A glutamate stands out on one face of the ribosomal processing cysteine protease Prp from Eubacteriales. It is a charged residue on a strand, in a site otherwise rich in isoleucines and bordered by a helix. The binder for this target is a nanobody (VHH), and its residues are numbered sequentially along the chain, without an antibody numbering scheme. All structures and effects on binding described here come from a prediction model, and none has been measured in a laboratory.

Target sequence: MTQITELYRDNELIGFRVGGHANYSIPGRDIVCAAISALTINTINSIGELSDAEMEIQEGLNGNIQYCVVSKPDIITHTLLKAALIGYKNIAEQYPENVSIVERR

Starting nanobody: QVQLQESGGGLVQAGGSLRLSCAVSGIKLSYLILYWYRQAPGKQRELVAIINQSDEIEYADSAKGRFTISRDNTKNTVYLQMDNLKPEDTAVYYCNARILIQEYWGQGTQVTVSS

Modelled complex:
Amino acid sequence: MTQITELYRDNELIGFRVGGHANYSIPGRDIVCAAISALTINTINSIGELSDAEMEIQEGLNGNIQYCVVSKPDIITHTLLKAALIGYKNIAEQYPENVSIVERR
Amino acid sequence: QVQLQESGGGLVQAGGSLRLSCAVSGIKLSYLILYWYRQAPGKQRELVAIINQSDEIEYADSAKGRFTISRDNTKNTVYLQMDNLKPEDTAVYYCNARILIQEYWGQGTQVTVSS
């Protein structure tokens, strides 16, 4: 099960944590993991190319990744993060056994 | 488009040193986990070194104490410093970069160590 956690600073969405499983199966080779990875990579690249935002990216074992805007968000960054959230929610709705979304403060 | 281009290979005598470079374009180096691999003739490709987005580093046993991976995010370039080279280090060296399931390979650079 892939868990997508919304990350907030001062009640503003600043990023996501993508990952979370504790079984012997290795994620990342199925269609759901591919969709989440493509959306995540596109969001990171889009923020980098279309804004001056500074990002912190951390990738752990088993393909877990966290990405956050560490500079002050602007309208471009906010819009791209909200677009990513829409995409994550759509994937989770289609594959509820594979993906869940958790809000975090 | 993301591209990886290795350079710095060549012919060197045993005990010598080389520094390999891998220039990355089309994506910020700071987003990537960076790998060096090598493949000797007739052998399988093997991992040499890893540096992740947080500059955490791992080496294969064959590289420990002799090789150093590093990166310069301002030049968008990852390096492999190879010291005390041995004939068994002769191989094509490949730069590899990964973020999640997205993976990119360089074309490789030849390192030949003569005795």
């Amino acid at each position: 099960m892939t868990q997508i956690t919304e990350l907030y600073r001062d009640n503003e969405l600043i990023g996501f944590r993508v990952g979370g499983h504790a079984n012997y199966s290795i994620p990342g080779r199925d269609i759901v993991c591919a969709a989440i990875s493509a959306l995540t990579i596109n969001t990171i690249n889009s923020i980098g190319e279309l804004s001056d935002a500074e990002m912190e990216i951390q990738e752990g074992l088993n393909g877990n990744i966290q990405y956050c805007v560490v500079s002050k968000p602007d309208i471009i960054t906010h819009t791209l993060l909200k677009a990513a959230l829409i995409g994550y929610k759509n994937i989770a709705e289609q594959y509820p056994e594979n993906v869940s979304i958790v809000e975090r403060r | 488009q993301v591209q990886l281009q290795e350079s710095g290979g060549g012919l060197v005598q045993a005990g010598g040193s080389l520094r390999l470079s891998c220039a990355v374009s089309g994506i910020k180096l700071s987003y990537l986990i960076l790998y060096w691999y090598r493949q000797a003739p007739g052998k399988q490709r093997e991992l040499v070194a890893i540096i992740n987005q947080s500059d955490e580093i791992e080496y294969a046993d064959s590289a420990k104490g002799r090789f150093t991976i590093s990166r310069d995010n301002t030049k968008n370039t990852v390096y492999l410093q190879m010291d005390n080279l041995k004939p068994e280090d002769t191989a094509v060296y490949y730069c590899n970069a990964r973020i999640l399931i997205q993976e990119y390979w360089g074309q490789g650079t030849q390192v030949t160590v003569s005795s």

The starting design is the first running best, and the model cannot place it on the target with confidence.

## Lysine at position 98

With R98K in CDR3, predicted affinity is essentially unchanged. The substitution keeps the positive charge while exchanging a broad guanidinium group for a compact amine. Neither version docks convincingly, so there are no contacts to compare, and the starting design stays.

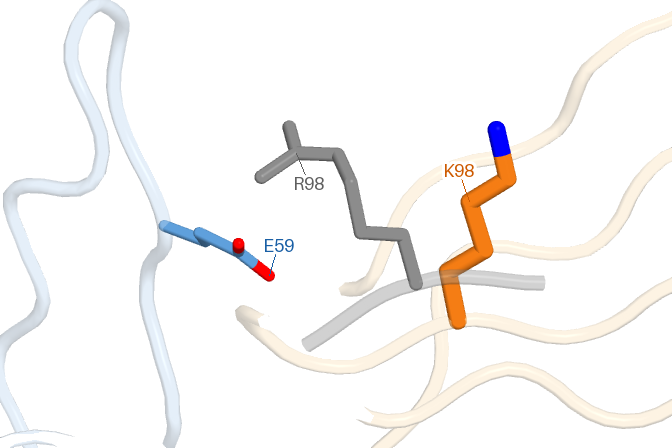
R98K near the target's Glu59, with the old side chain in gray, the new one in orange and target residues in blue. Throughout, dashed lines are the polar contacts of just the one model drawn; the discussion ignores those that don't recur across predictions.

## Positions 28 and 102 made aromatic

Pairing K28H in CDR1 with Q102Y in CDR3 has a negative predicted effect. Rings replace two flexible polar side chains, but the pose remains uncertain and neither substitution can be singled out. Both are dropped.

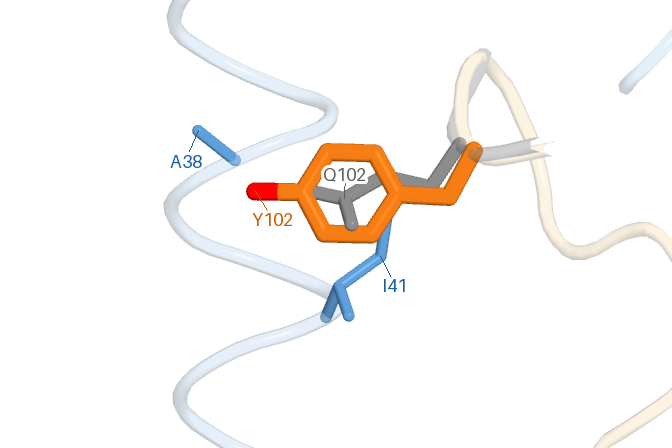
Q102Y with the target's Ala38 and Ile41.

## Arginine at position 53

Q53R, in CDR2, makes predicted affinity fall. A neutral amide gives way to a longer, positively charged side chain. Without a dependable pose, the decline cannot be traced to any contact, and the binder keeps Gln53.

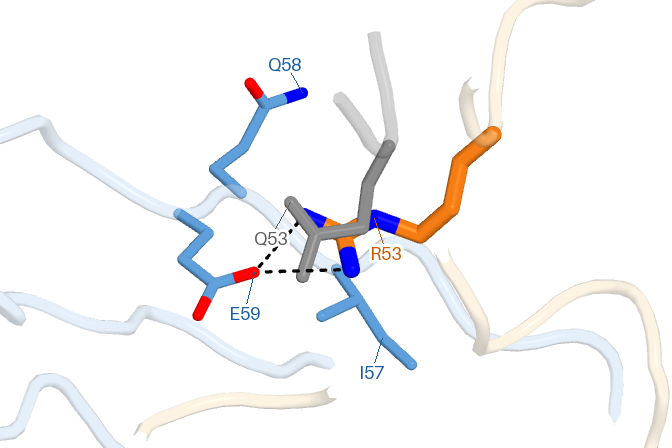
Q53R beside the target's Ile57, Gln58 and Glu59.

## Histidine at position 53

For Q53H the predicted effect is also negative. Histidine can donate and accept hydrogen bonds as glutamine does, though from a rigid ring. The placement is again too uncertain to supply an explanation, and the running best is unchanged.

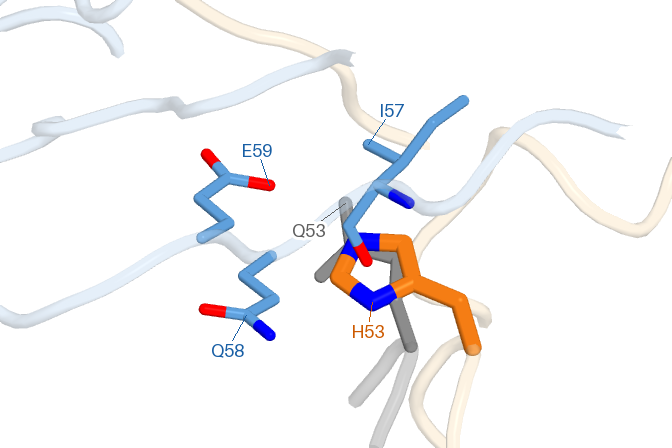
Q53H beside the target's Ile57, Gln58 and Glu59.

## Positions 98 and 100

Predicted affinity falls when R98M and L100F are made together in CDR3. The mutant loses a charge and gains an aromatic ring, yet this more hydrophobic loop still finds no settled position on the target. The pair is discarded with their separate effects unknown.

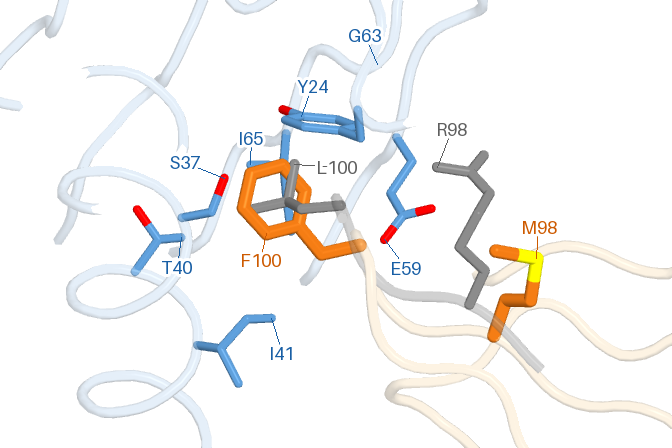
R98M and L100F with target residues including Thr40, Ile41, Glu59 and Ile65.

## Tyrosine at position 32

L32Y in CDR1 has a large positive predicted effect. The nanobody now takes up a confident pose, in which its Tyr32 forms a hydrogen bond to Asn45 on the target's helix. Leucine has no polar group to offer an asparagine, whereas tyrosine holds a hydroxyl at the end of a rigid ring. That directional bond plausibly helps fix the orientation of the whole binder. This mutant becomes the running best.

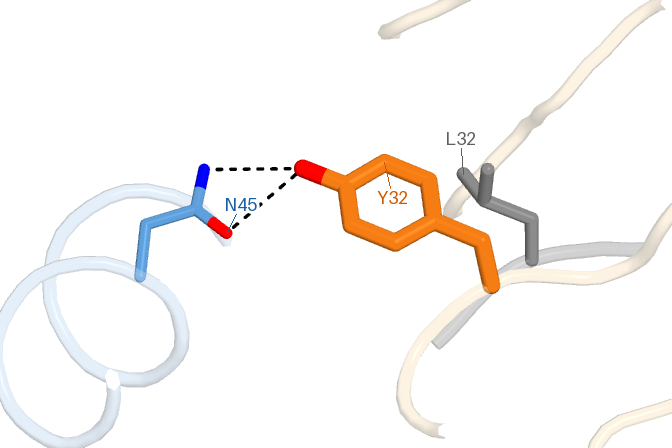
L32Y with the target's Asn45.

## Valine at position 99

The predicted effect of I99V, in CDR3, is negative. The binder's Ile99 rests against the target's Ile41, Ile44 and Ile65. Valine, a carbon shorter, loses Ile44 and only grazes the target's Ile41, Glu59 and Ile65. It probably leaves this hydrophobic patch underfilled, and it is not kept.

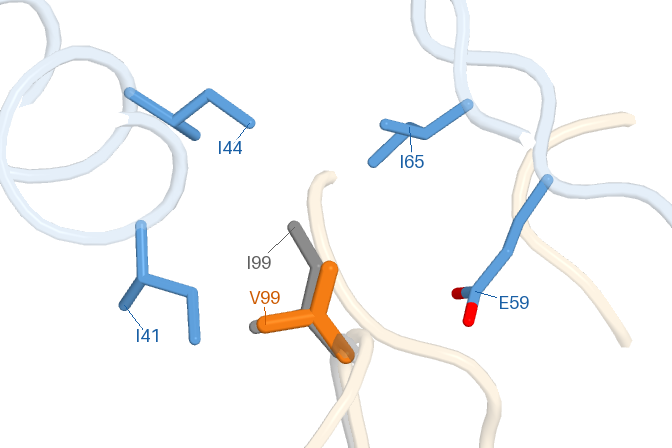
I99V among the target's Ile41, Ile44, Glu59 and Ile65.

## Leucine at position 99

With I99L, predicted affinity rises. Leucine keeps the contacts with the target's Ile41 and Ile44 but gives up the one with Ile65, so the gain does not come from touching more residues. It has the same volume as isoleucine and branches farther from the backbone, a shape that may fit the helix better. Leu99 joins Tyr32 in the running best.

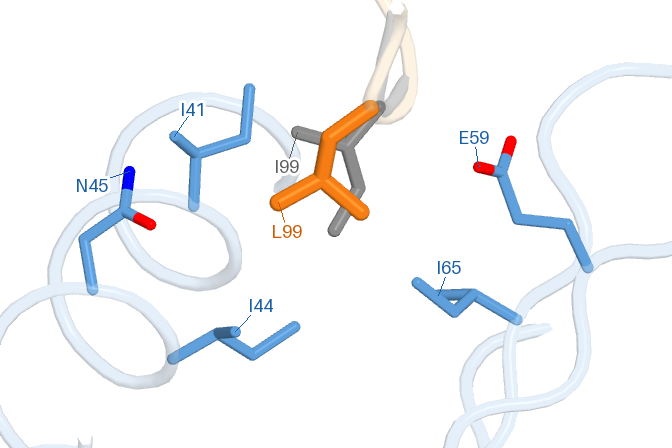
I99L with the target's Ile41, Ile44, Asn45, Glu59 and Ile65.

## Positions 28 and 102 as glutamine and threonine

The combination of K28Q in CDR1 and Q102T in CDR3 makes predicted affinity fall steeply. The binder's Lys28 lies against the target's Gly48, and glutamine replaces that contact with a hydrogen bond to the same residue's backbone. The binder's Gln102 leans on the target's Ile41 and hydrogen-bonds to Asn45, while the shorter threonine loses the bond and merely brushes Ile41.

Lost reach at position 102 is a reasonable suspect, although the substitutions are not tested separately. The new bond at position 28 does not rescue the mutant, and both original residues stay.

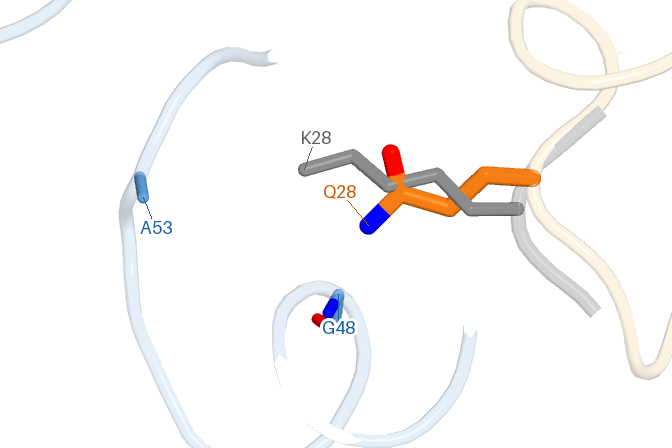
K28Q with the target's Gly48 and Ala53.

## Tyrosine at position 99

L99Y in CDR3 has a strongly negative predicted effect. Leucine sits against the target's Ile41 and Ile44, but with tyrosine the model no longer finds a reliable pose at all. Taken together, the variants suggest a space of limited size, with valine too small, tyrosine too bulky or polar, and leucine better shaped than isoleucine. The binder retains Leu99.

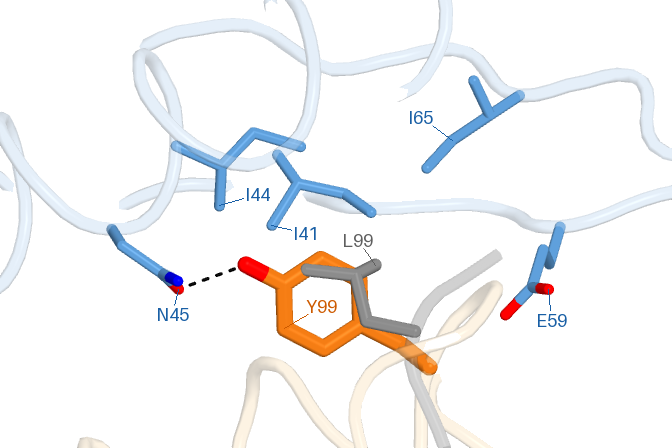
L99Y with the target's Ile41, Ile44, Asn45, Glu59 and Ile65.

## Serine at position 31

Y31S, in CDR1, leaves predicted affinity about level. The binder's Tyr31 covers the target's Ile44, Gly48, Met55 and Ile57, spanning helix and strand, while serine makes only glancing contact with Ile44 and Ile57. The contacts do not explain why so much packing can be lost at so little cost. With no clear gain, the running best keeps tyrosine.

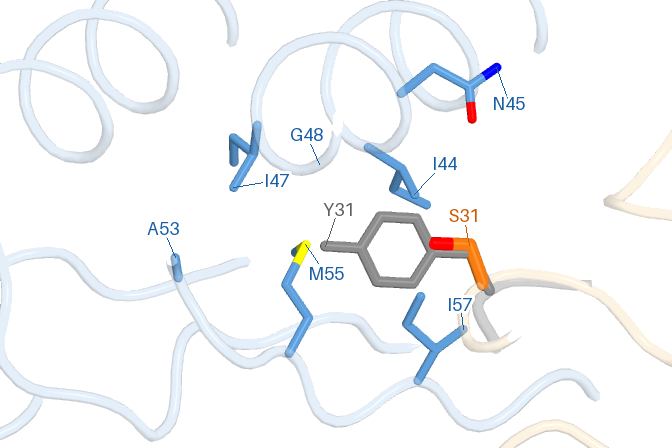
Y31S with target residues including Ile44, Gly48, Met55 and Ile57.

## Positions 29 and 31

Together, L29A and Y31F in CDR1 have a positive predicted effect. Position 29 has no persistent contact with the target as either leucine or alanine. Phe31 covers the same target residues as tyrosine did: Ile44, Gly48, Met55 and Ile57.

A hydroxyl may be a burden on this nonpolar surface, which could also be why tyrosine does no better than serine despite its ring. Alternatively, alanine may change how the loop sits. Neither substitution can take the credit alone, and both pass into the running best.

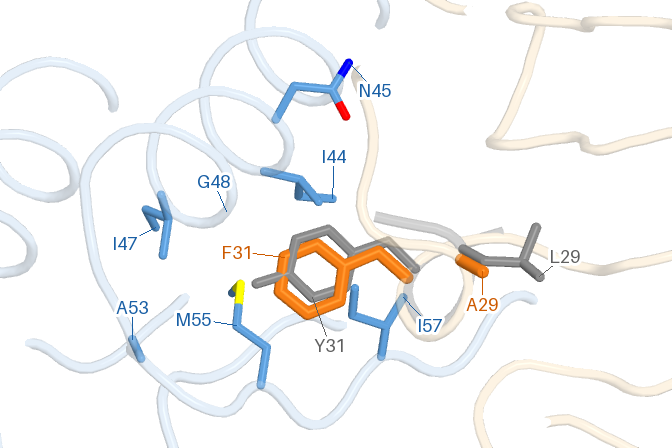
L29A and Y31F with target residues including Ile44, Gly48, Met55 and Ile57.

## Proline at position 54

After S54P in CDR2, predicted affinity falls sharply. The binder's Ser54 only skims the target's Ile57 and Gln58, and proline makes no lasting contact. The neighboring binder residue Gln53 also changes partners, losing its hydrogen bond to the target's Glu59 and gaining one to the backbone of Ile57. Proline restricts backbone geometry, so it may reshape the loop and draw Gln53 away from a more useful bond. Serine stays.

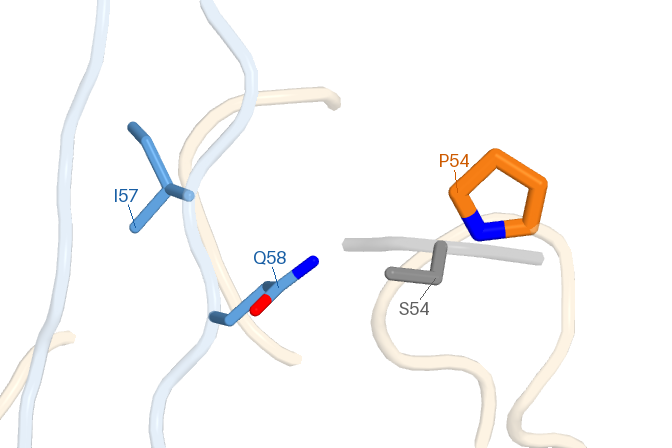
S54P beside the target's Ile57 and Gln58.

## Glutamate at position 101

Predicted affinity rises with I101E in CDR3. The binder's Ile101 presses a hydrocarbon side chain against Ser37 on the target's helix, whereas glutamate forms a hydrogen bond with that serine. A carboxylate is a good acceptor for a hydroxyl, so the gain likely reflects giving a polar residue a polar partner. Glu101 is carried into the running best.

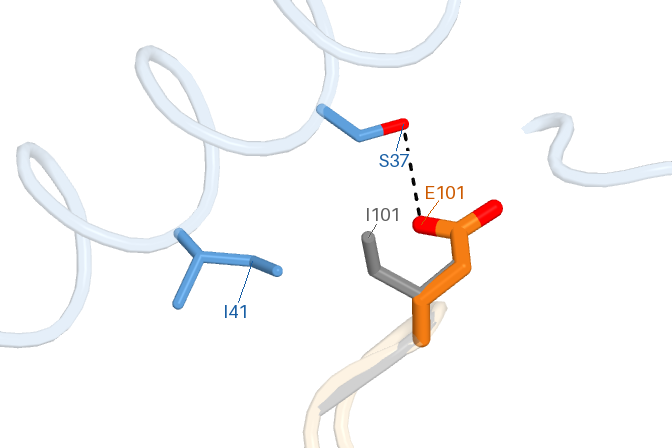
I101E with the target's Ser37 and Ile41.

## Tyrosine at position 98

For R98Y in CDR3, the predicted effect is large and negative. The binder's Arg98 has only slight contact with the target's Glu59. Tyrosine lies more fully against that glutamate, and the binder's Leu100 comes against it too, but Glu101 loses its hydrogen bond to the target's Ser37.

The ring may shift the loop, trading a polar bond for packing that suits a carboxylate poorly. Losing the nearby positive charge may matter as well. That would fit the neutral result with lysine and the decline in the methionine-containing mutant, though both lack a reliable pose. Arg98 is retained.

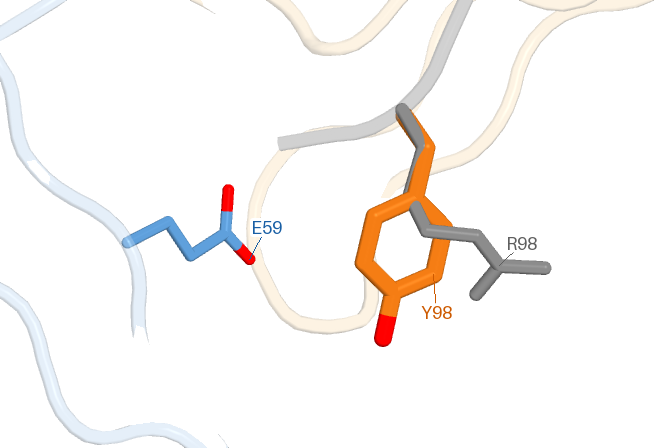
R98Y with the target's Glu59.

## Positions 53 and 54

Q53Y and S54H, made together in CDR2, bring a large fall in predicted affinity. Like glutamine, the binder's Tyr53 lies against the target's Ile57 and hydrogen-bonds to Glu59, and it adds packing against that glutamate. Where Ser54 made only light contact, His54 bonds to the backbone of the target's Ile57 and rests on Gln58.

Elsewhere, the binder's Lys28 gains a hydrogen bond to the backbone of the target's Ala53, and the binder's Leu100 gains contact with Glu59 as Ile33 loses it. These mostly added contacts do not account for the decline, although the distant changes suggest that the rings displace the binder. Neither substitution is kept.

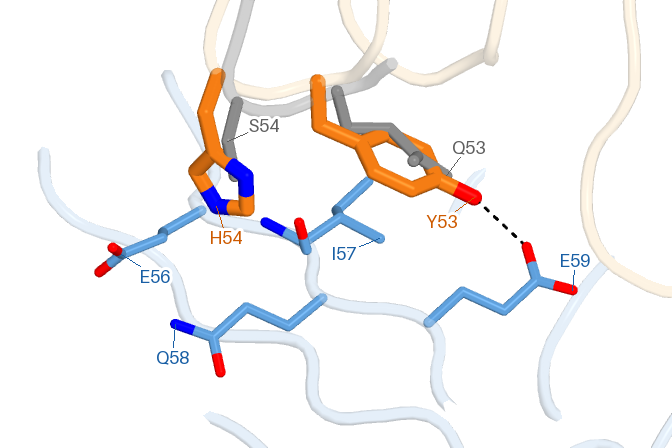
Q53Y and S54H along the target's Glu56, Ile57, Gln58 and Glu59.

## The resulting design

The best design overall carries L29A, Y31F, L32Y, I99L and I101E. Its predicted affinity is far above that of the start, and its modelled interface is confident.

Final nanobody: QVQLQESGGGLVQAGGSLRLSCAVSGIKASFYILYWYRQAPGKQRELVAIINQSDEIEYADSAKGRFTISRDNTKNTVYLQMDNLKPEDTAVYYCNARLLEQEYWGQGTQVTVSS

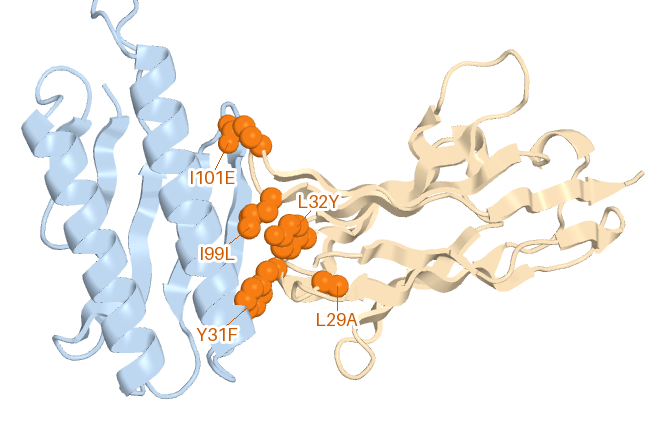
The whole final complex, with the target in pale blue, the binder in pale orange and the side chains that differ from the start as orange spheres.

## What the predictions favor

On the target's hydrophobic surface, the predictions favor nonpolar side chains of matching shape. The binder's Leu99 fits against Ile41 and Ile44, and its Leu100 covers Thr40, Ile41, Gly63 and Ile65. The binder's Phe31 spans Ile44, Gly48, Met55 and Ile57, with Lys28 also on Gly48, though the serine mutant shows that a ring at position 31 is not essential in the model.

The target's polar residues call for partners long enough to hydrogen-bond with them. Asn45 is met by the binder's Tyr32, the substitution that first yields a confident pose, and by Gln102. Ser37 prefers glutamate to isoleucine at binder position 101. Glu59 bonds to the binder's Gln53 and the backbone of Leu100, with Ile33 alongside.

The predictions disfavor valine or tyrosine at binder position 99, tyrosine at 98, proline at 54, and paired rings at 53 and 54. They also counsel caution in replacing Gln53 or Gln102. Added contacts alone are a poor guide on this target, where the favored designs match the shape of the isoleucine patch and keep the hydrogen bonds to Ser37, Asn45 and Glu59.